# Shaping a minibinder against a bacterial ABM domain-containing protein

Target, a bacterial ABM domain-containing protein: MLERVRRSEMLSLIVSVQVKPEKRKRFLEVIADNAARSVRDEPGCLRFDVVEHAEEPNHFFFYELYRDAEAFAEHKAAPHFADWRVGADECLVPGSQVNTFAEVLVSESDATAHA

Starting binder, 74 residues: QLLLDLSKLSKSEIRRIVVFYMDSEEQKMLAERGADETLEERRARQAYFASMYREAIEAVENGDLEKVADLLFN

The binder engaged the site mainly through its second and third helices. They faced a largely helical stretch of the target, from A69 to D89, and the strand residues L11, N99 and F101. All structures and binding effects described here were predicted by computation rather than measured in a laboratory. Each candidate was made from, and compared with, the best design so far, called the parent.

## The ends of helix 3

L39F enlarged a leucine early in binder helix 3 that rested against target V86. The candidate ranked far lower than the parent. F39 found no stable contact, and binder R33 lost its hydrogen bond to the backbone of target D89. The bulky, nonpolar ring may have fitted this edge poorly.

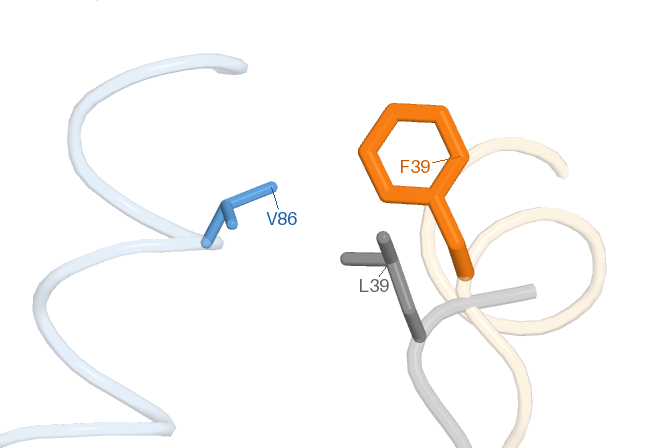
L39F beside target V86, with the old side chain in gray, the new one in orange and target residues in blue. Only one of the repeated predictions is pictured each time, with dashes for its possible hydrogen bonds; a bond that most other predictions lack is treated as absent in the text.

At the other end of the helix, E61R replaced a glutamate lying close to the negatively charged target E70. This candidate ranked higher and became the parent. R61 formed a salt bridge with E70, and binder R42 gained one with target E90. Turning repulsion into attraction was the likely benefit.

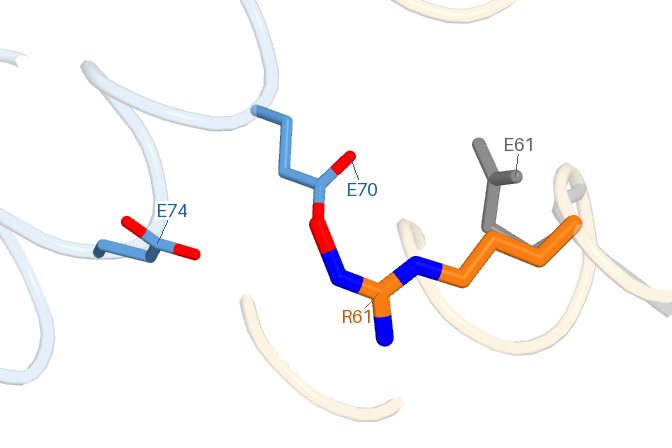
E61R with target E70 and E74.

## The target-facing sides of the helices

In helix 2, R16W removed an arginine that formed a salt bridge with target E103 and a hydrogen bond to the backbone of target M10. The modelled interaction became much weaker. Tryptophan lay against target L11, F101, A102 and E103, but binder F20 lost touch with L11. The added packing apparently could not repay the lost polar bonds and the disturbance nearby.

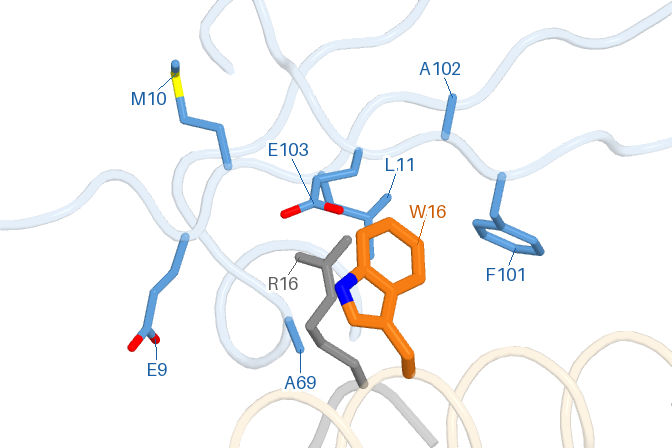
R16W among target M10, L11, F101 and E103.

A50F put a large ring in helix 3, where alanine had touched target A77. It was expected to reduce affinity sharply. F50 reached target K76, A77 and F81, while binder Q46 lost its hydrogen bond to the K76 backbone. The ring probably crowded a closely fitting part of the interface.

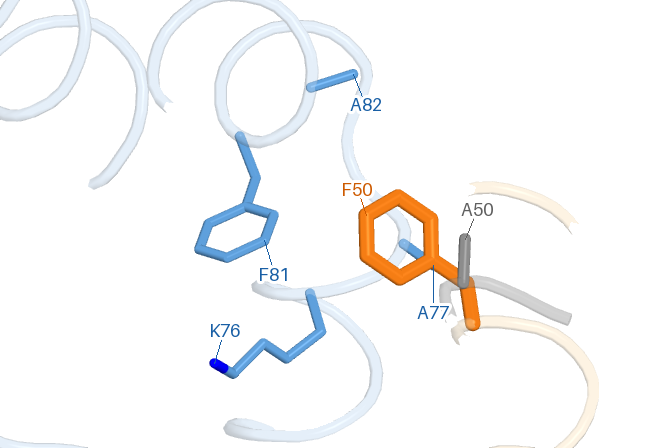
A50F with target K76, A77, F81 and A82.

A50V made a smaller addition to the same alanine opposite target A77. It ranked lower, though less severely than A50F. Valine kept the A77 contact, but binder Y53 separated from target F72. The penalty grew with side-chain size, suggesting little spare room here.

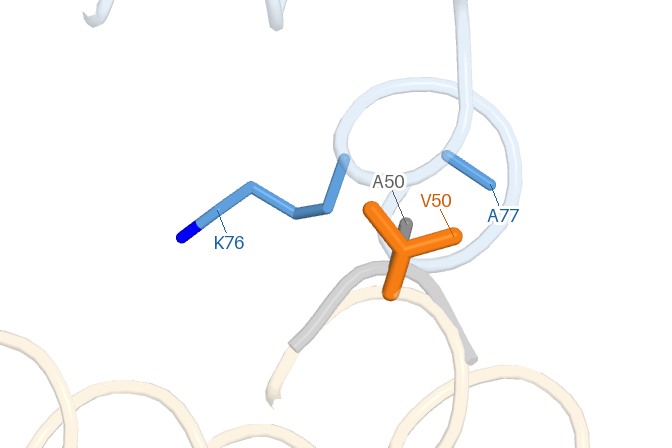
A50V beside target K76 and A77.

Binder L30, in helix 2, leaned on target R85, and L30Y made it aromatic. The candidate fell far below the parent in rank. Tyrosine still touched R85, but binder Q46 lost its hold on target F81 and the K76 backbone. Accommodating the ring may have shifted the neighbouring helix.

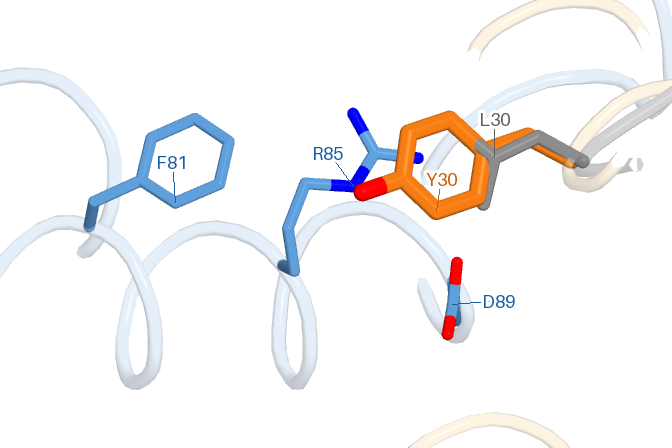
L30Y with target F81, R85 and D89.

L30E instead gave that position a negative charge next to the positive target R85. A large reduction in affinity was predicted. Glutamate only grazed R85 and formed no salt bridge. Taken with L30Y, this suggested that a moderately sized aliphatic group suited the spot, perhaps by lying along the arginine's hydrocarbon stem.

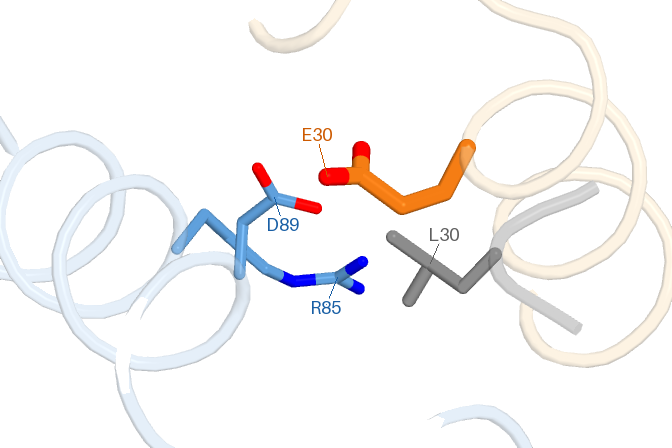
L30E near target R85 and D89.

V19T exchanged a methyl group for a hydroxyl on a helix 2 valine nestled against target A69 and F72. The modelled interaction weakened greatly. Threonine touched target F72 and F101 but left A69, and binder F20 lost its contacts with target L11 and F101. Since the two side chains are similar in shape, polarity in a hydrophobic patch was the likely problem.

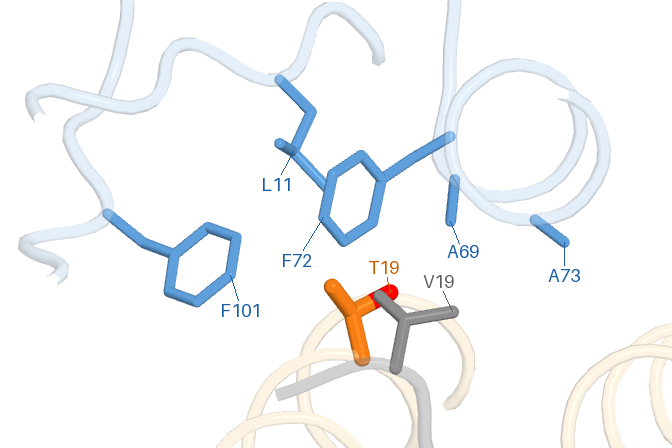
V19T among target L11, A69, F72, A73 and F101.

## Around target E70 and K76

R61Y replaced the helix 3 arginine paired with target E70. The candidate ranked lower, so R61 stayed. Tyrosine made no lasting contact with the target. Arginine had now outranked both an acidic and a neutral residue here, pointing to positive charge as the useful feature.

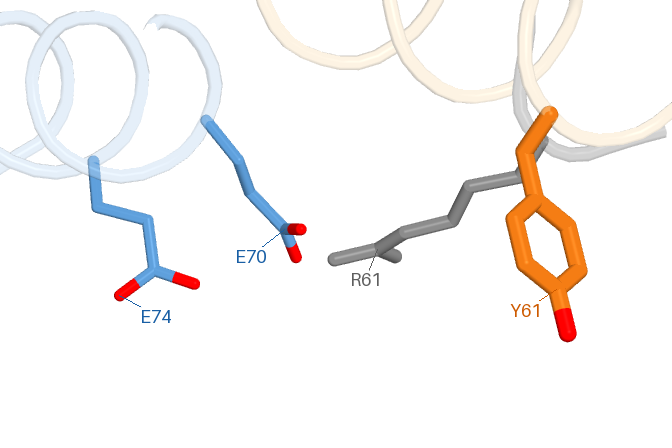
R61Y with target E70 and E74.

In helix 2, E26Y took away a glutamate that formed a salt bridge with target K76. This was expected to reduce affinity substantially. The bound arrangement could not be predicted reliably, so the tyrosine's contacts were unknown. Loss of the charge pair was a plausible but unconfirmed cause.

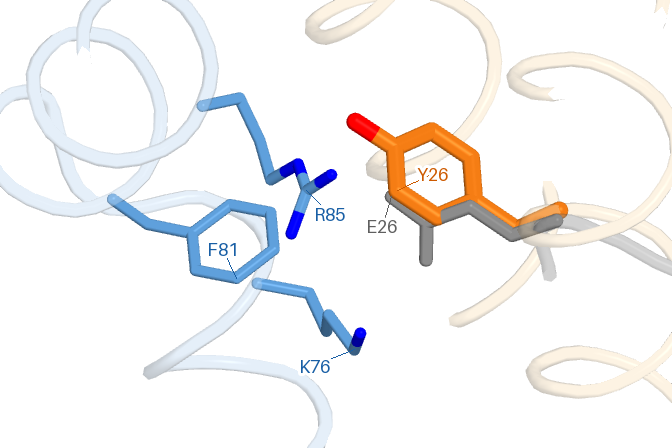
E26Y with target K76, F81 and R85.

R15M changed a helix 2 arginine that only brushed target A69 and E70. The modelled interaction became much stronger, and this candidate, which also carried E61R, became the parent. Methionine settled against both residues. Binder R16, V19 and I57 gained contacts with target A69, A73 and E74, respectively, although others disappeared, including binder A50 against target A77 and binder Q46's hydrogen bond to target K76. A flexible, nonpolar side chain probably let this end of the helix sit more snugly.

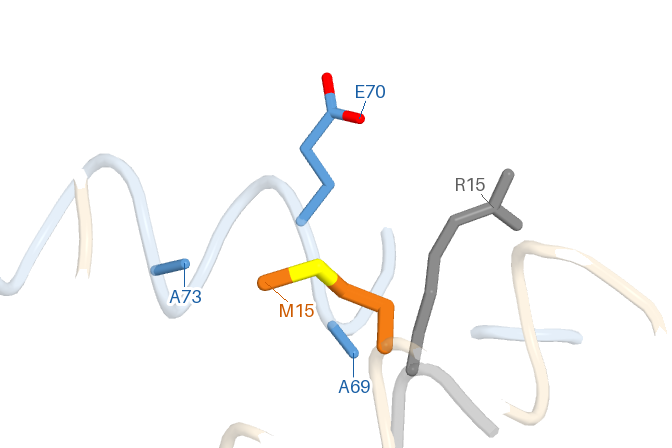
R15M beside target A69, E70 and A73.

## The rim and the connecting loop

Q27M replaced a helix 2 glutamine lying against target N99. The ranking was essentially unchanged, and the parent was kept. Methionine touched target Q97 as well as N99, while binder R54 lost its hydrogen bond to the backbone of target A77. Gain and loss may have cancelled.

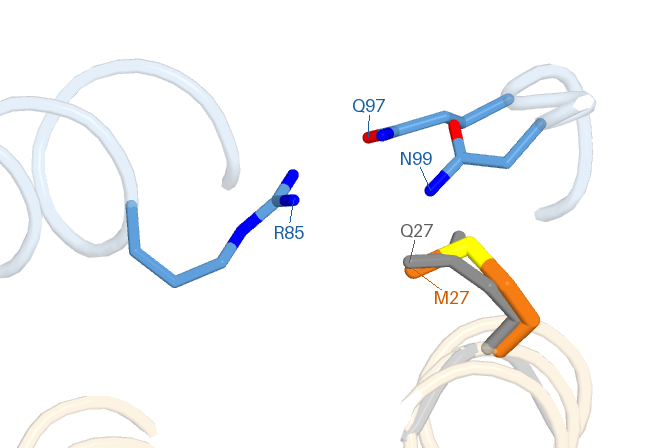
Q27M with target R85, Q97 and N99.

R54K shortened the helix 3 arginine that touched target A77 and made that backbone hydrogen bond. Predicted affinity stayed about level, and R54 was retained. Lysine preserved the packing without the bond, suggesting that the bond contributed little.

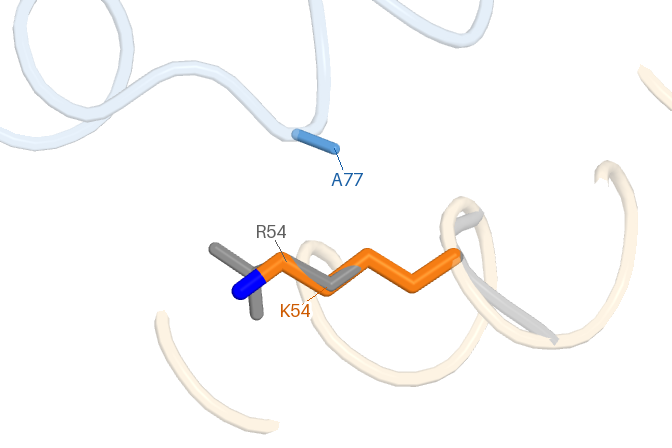
R54K beside target A77.

In the loop between the helices, R33K altered an arginine that contacted target D89 and hydrogen-bonded to its backbone. The candidate ranked alongside the parent and was not adopted. Lysine held no consistent contact with the target. Water competes for exposed hydrogen bonds, which may explain why this one was dispensable.

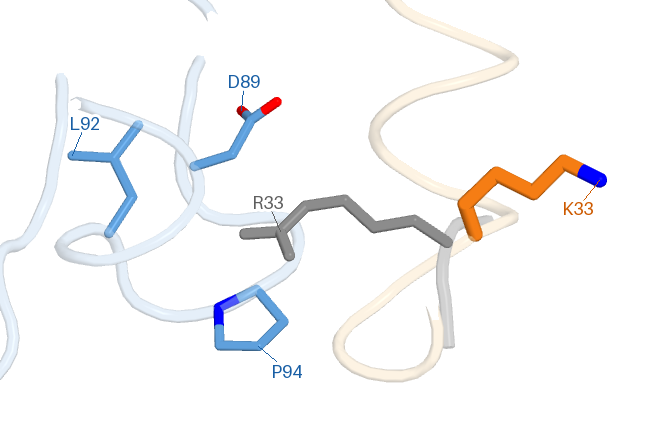
R33K near target D89, L92 and P94.

L39H revisited the helix 3 leucine, which in this parent only skimmed target V86. The modelled interaction was about as strong as before, and leucine stayed. Histidine made glancing contact with target V86 and E90. Its smaller, more polar ring may have been easier to accommodate than phenylalanine, but the two were tried in different parents.

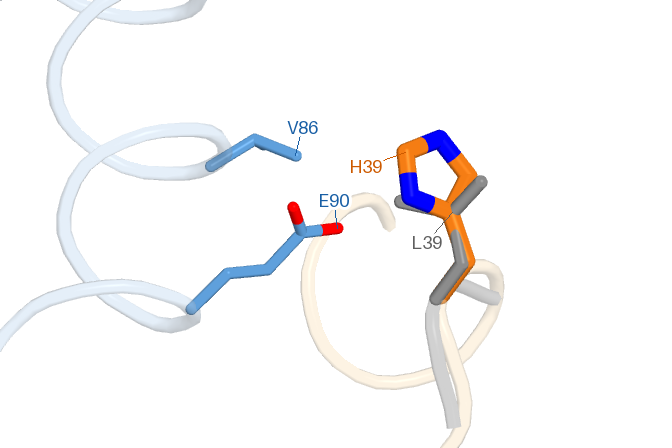
L39H with target V86 and E90.

## The middle of the interface and its surroundings

Binder Y53, in helix 3, lay across target A73 and K76, and Y53E swapped its ring for an acidic group. The candidate ranked far lower. E53 formed a salt bridge with K76, but binder D23 and E26 lost theirs to that lysine, and binder V19 parted from A73. The new charge apparently competed for a partner already engaged, while also sacrificing aromatic packing.

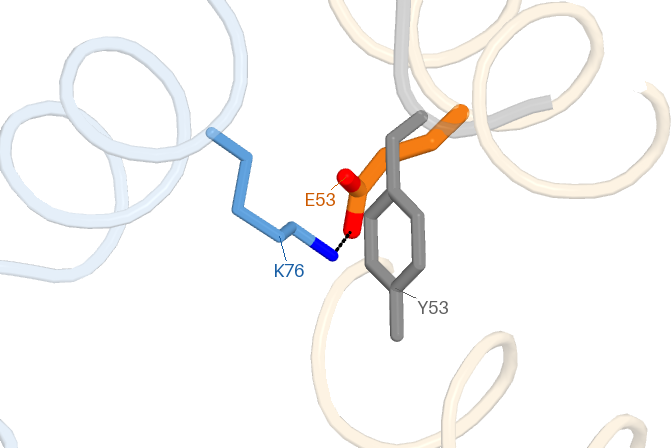
Y53E beside target K76, with the old binder overlaid on the new pose.

E25Y changed a helix 2 glutamate that had no persistent contact with the target. Little change in affinity was expected, and the substitution was not carried forward. Tyrosine found no partner either, consistent with a position facing away from the site.

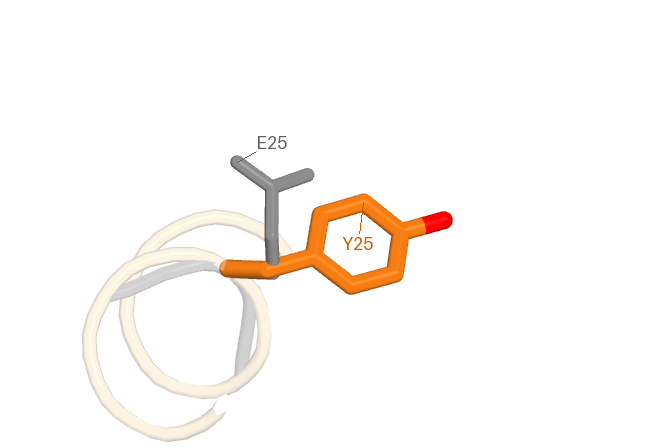
E25Y, with no target residue close enough to be drawn.

F20M replaced the helix 2 ring that rested on target L11 and F101. The ranking hardly moved, so F20 remained. Methionine kept the contact with F101 but not L11. A flexible hydrophobic side chain seemed an adequate stand-in for the ring.

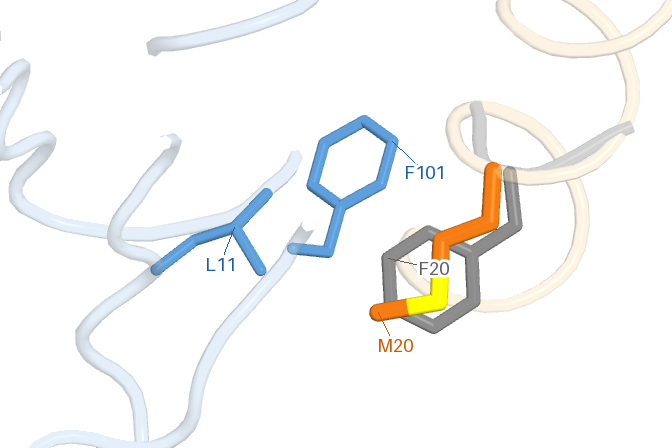
F20M with target L11 and F101.

Y53F removed only the hydroxyl from the tyrosine against target A73 and K76. The modelled interaction held steady, and the parent was kept. Phenylalanine preserved those contacts, and binder D23 gained one with target F72. Read alongside Y53E, this suggested that the ring mattered much more than its hydroxyl.

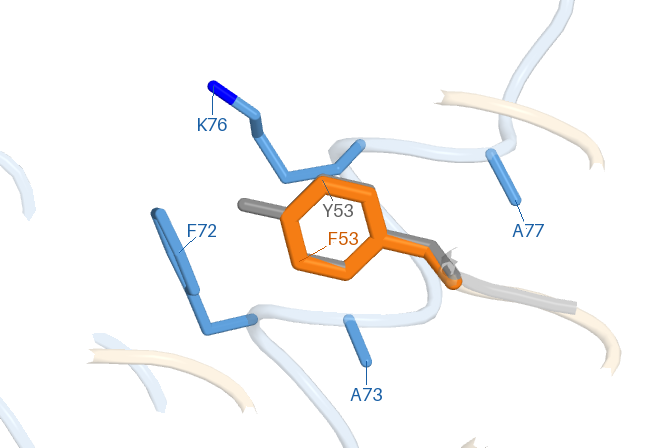
Y53F among target F72, A73, K76 and A77.

## The interface as a whole

The best design combined R15M+E61R. It ranked far higher than the starting binder, and its interface was predicted with confidence.

Final binder: QLLLDLSKLSKSEIMRIVVFYMDSEEQKMLAERGADETLEERRARQAYFASMYREAIEAVRNGDLEKVADLLFN

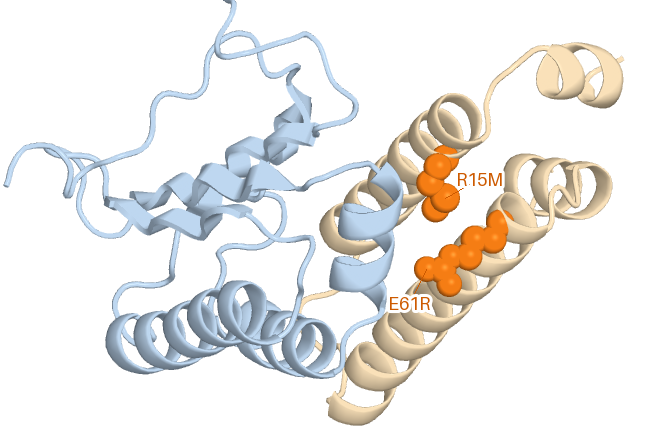
The final complex, with the target in pale blue, the binder in pale orange and the side chains changed by R15M+E61R as orange spheres.

The predictions favored a nonpolar patch on binder helix 2: methionine at 15 against target A69 and E70, valine at 19 against target A69, F72 and A73, and phenylalanine or methionine at 20 against target F101. They also favored leucine at 30 beside target R85 and an aromatic ring at 53 over target A73 and K76.

Around this packing, they favored complementary charges: binder R61 facing target E70 and E74, binder R16 facing target E103, and binder E26 facing target K76. Binder D23, R45, Q46 and I57 also lined the interface but were never varied. Positions 25, 27, 33 and 54 each tolerated the substitution tried, without a clear gain.

The predictions disfavored extra bulk at binder position 50, phenylalanine at 39, a polar group at 19, tyrosine or glutamate at 30, and aromatic replacements for the charged residues at 16, 26 and 61. Nor did they reward trading established packing for a charge simply because an opposite one lay nearby. A new contact had to be weighed against what it displaced elsewhere in the interface.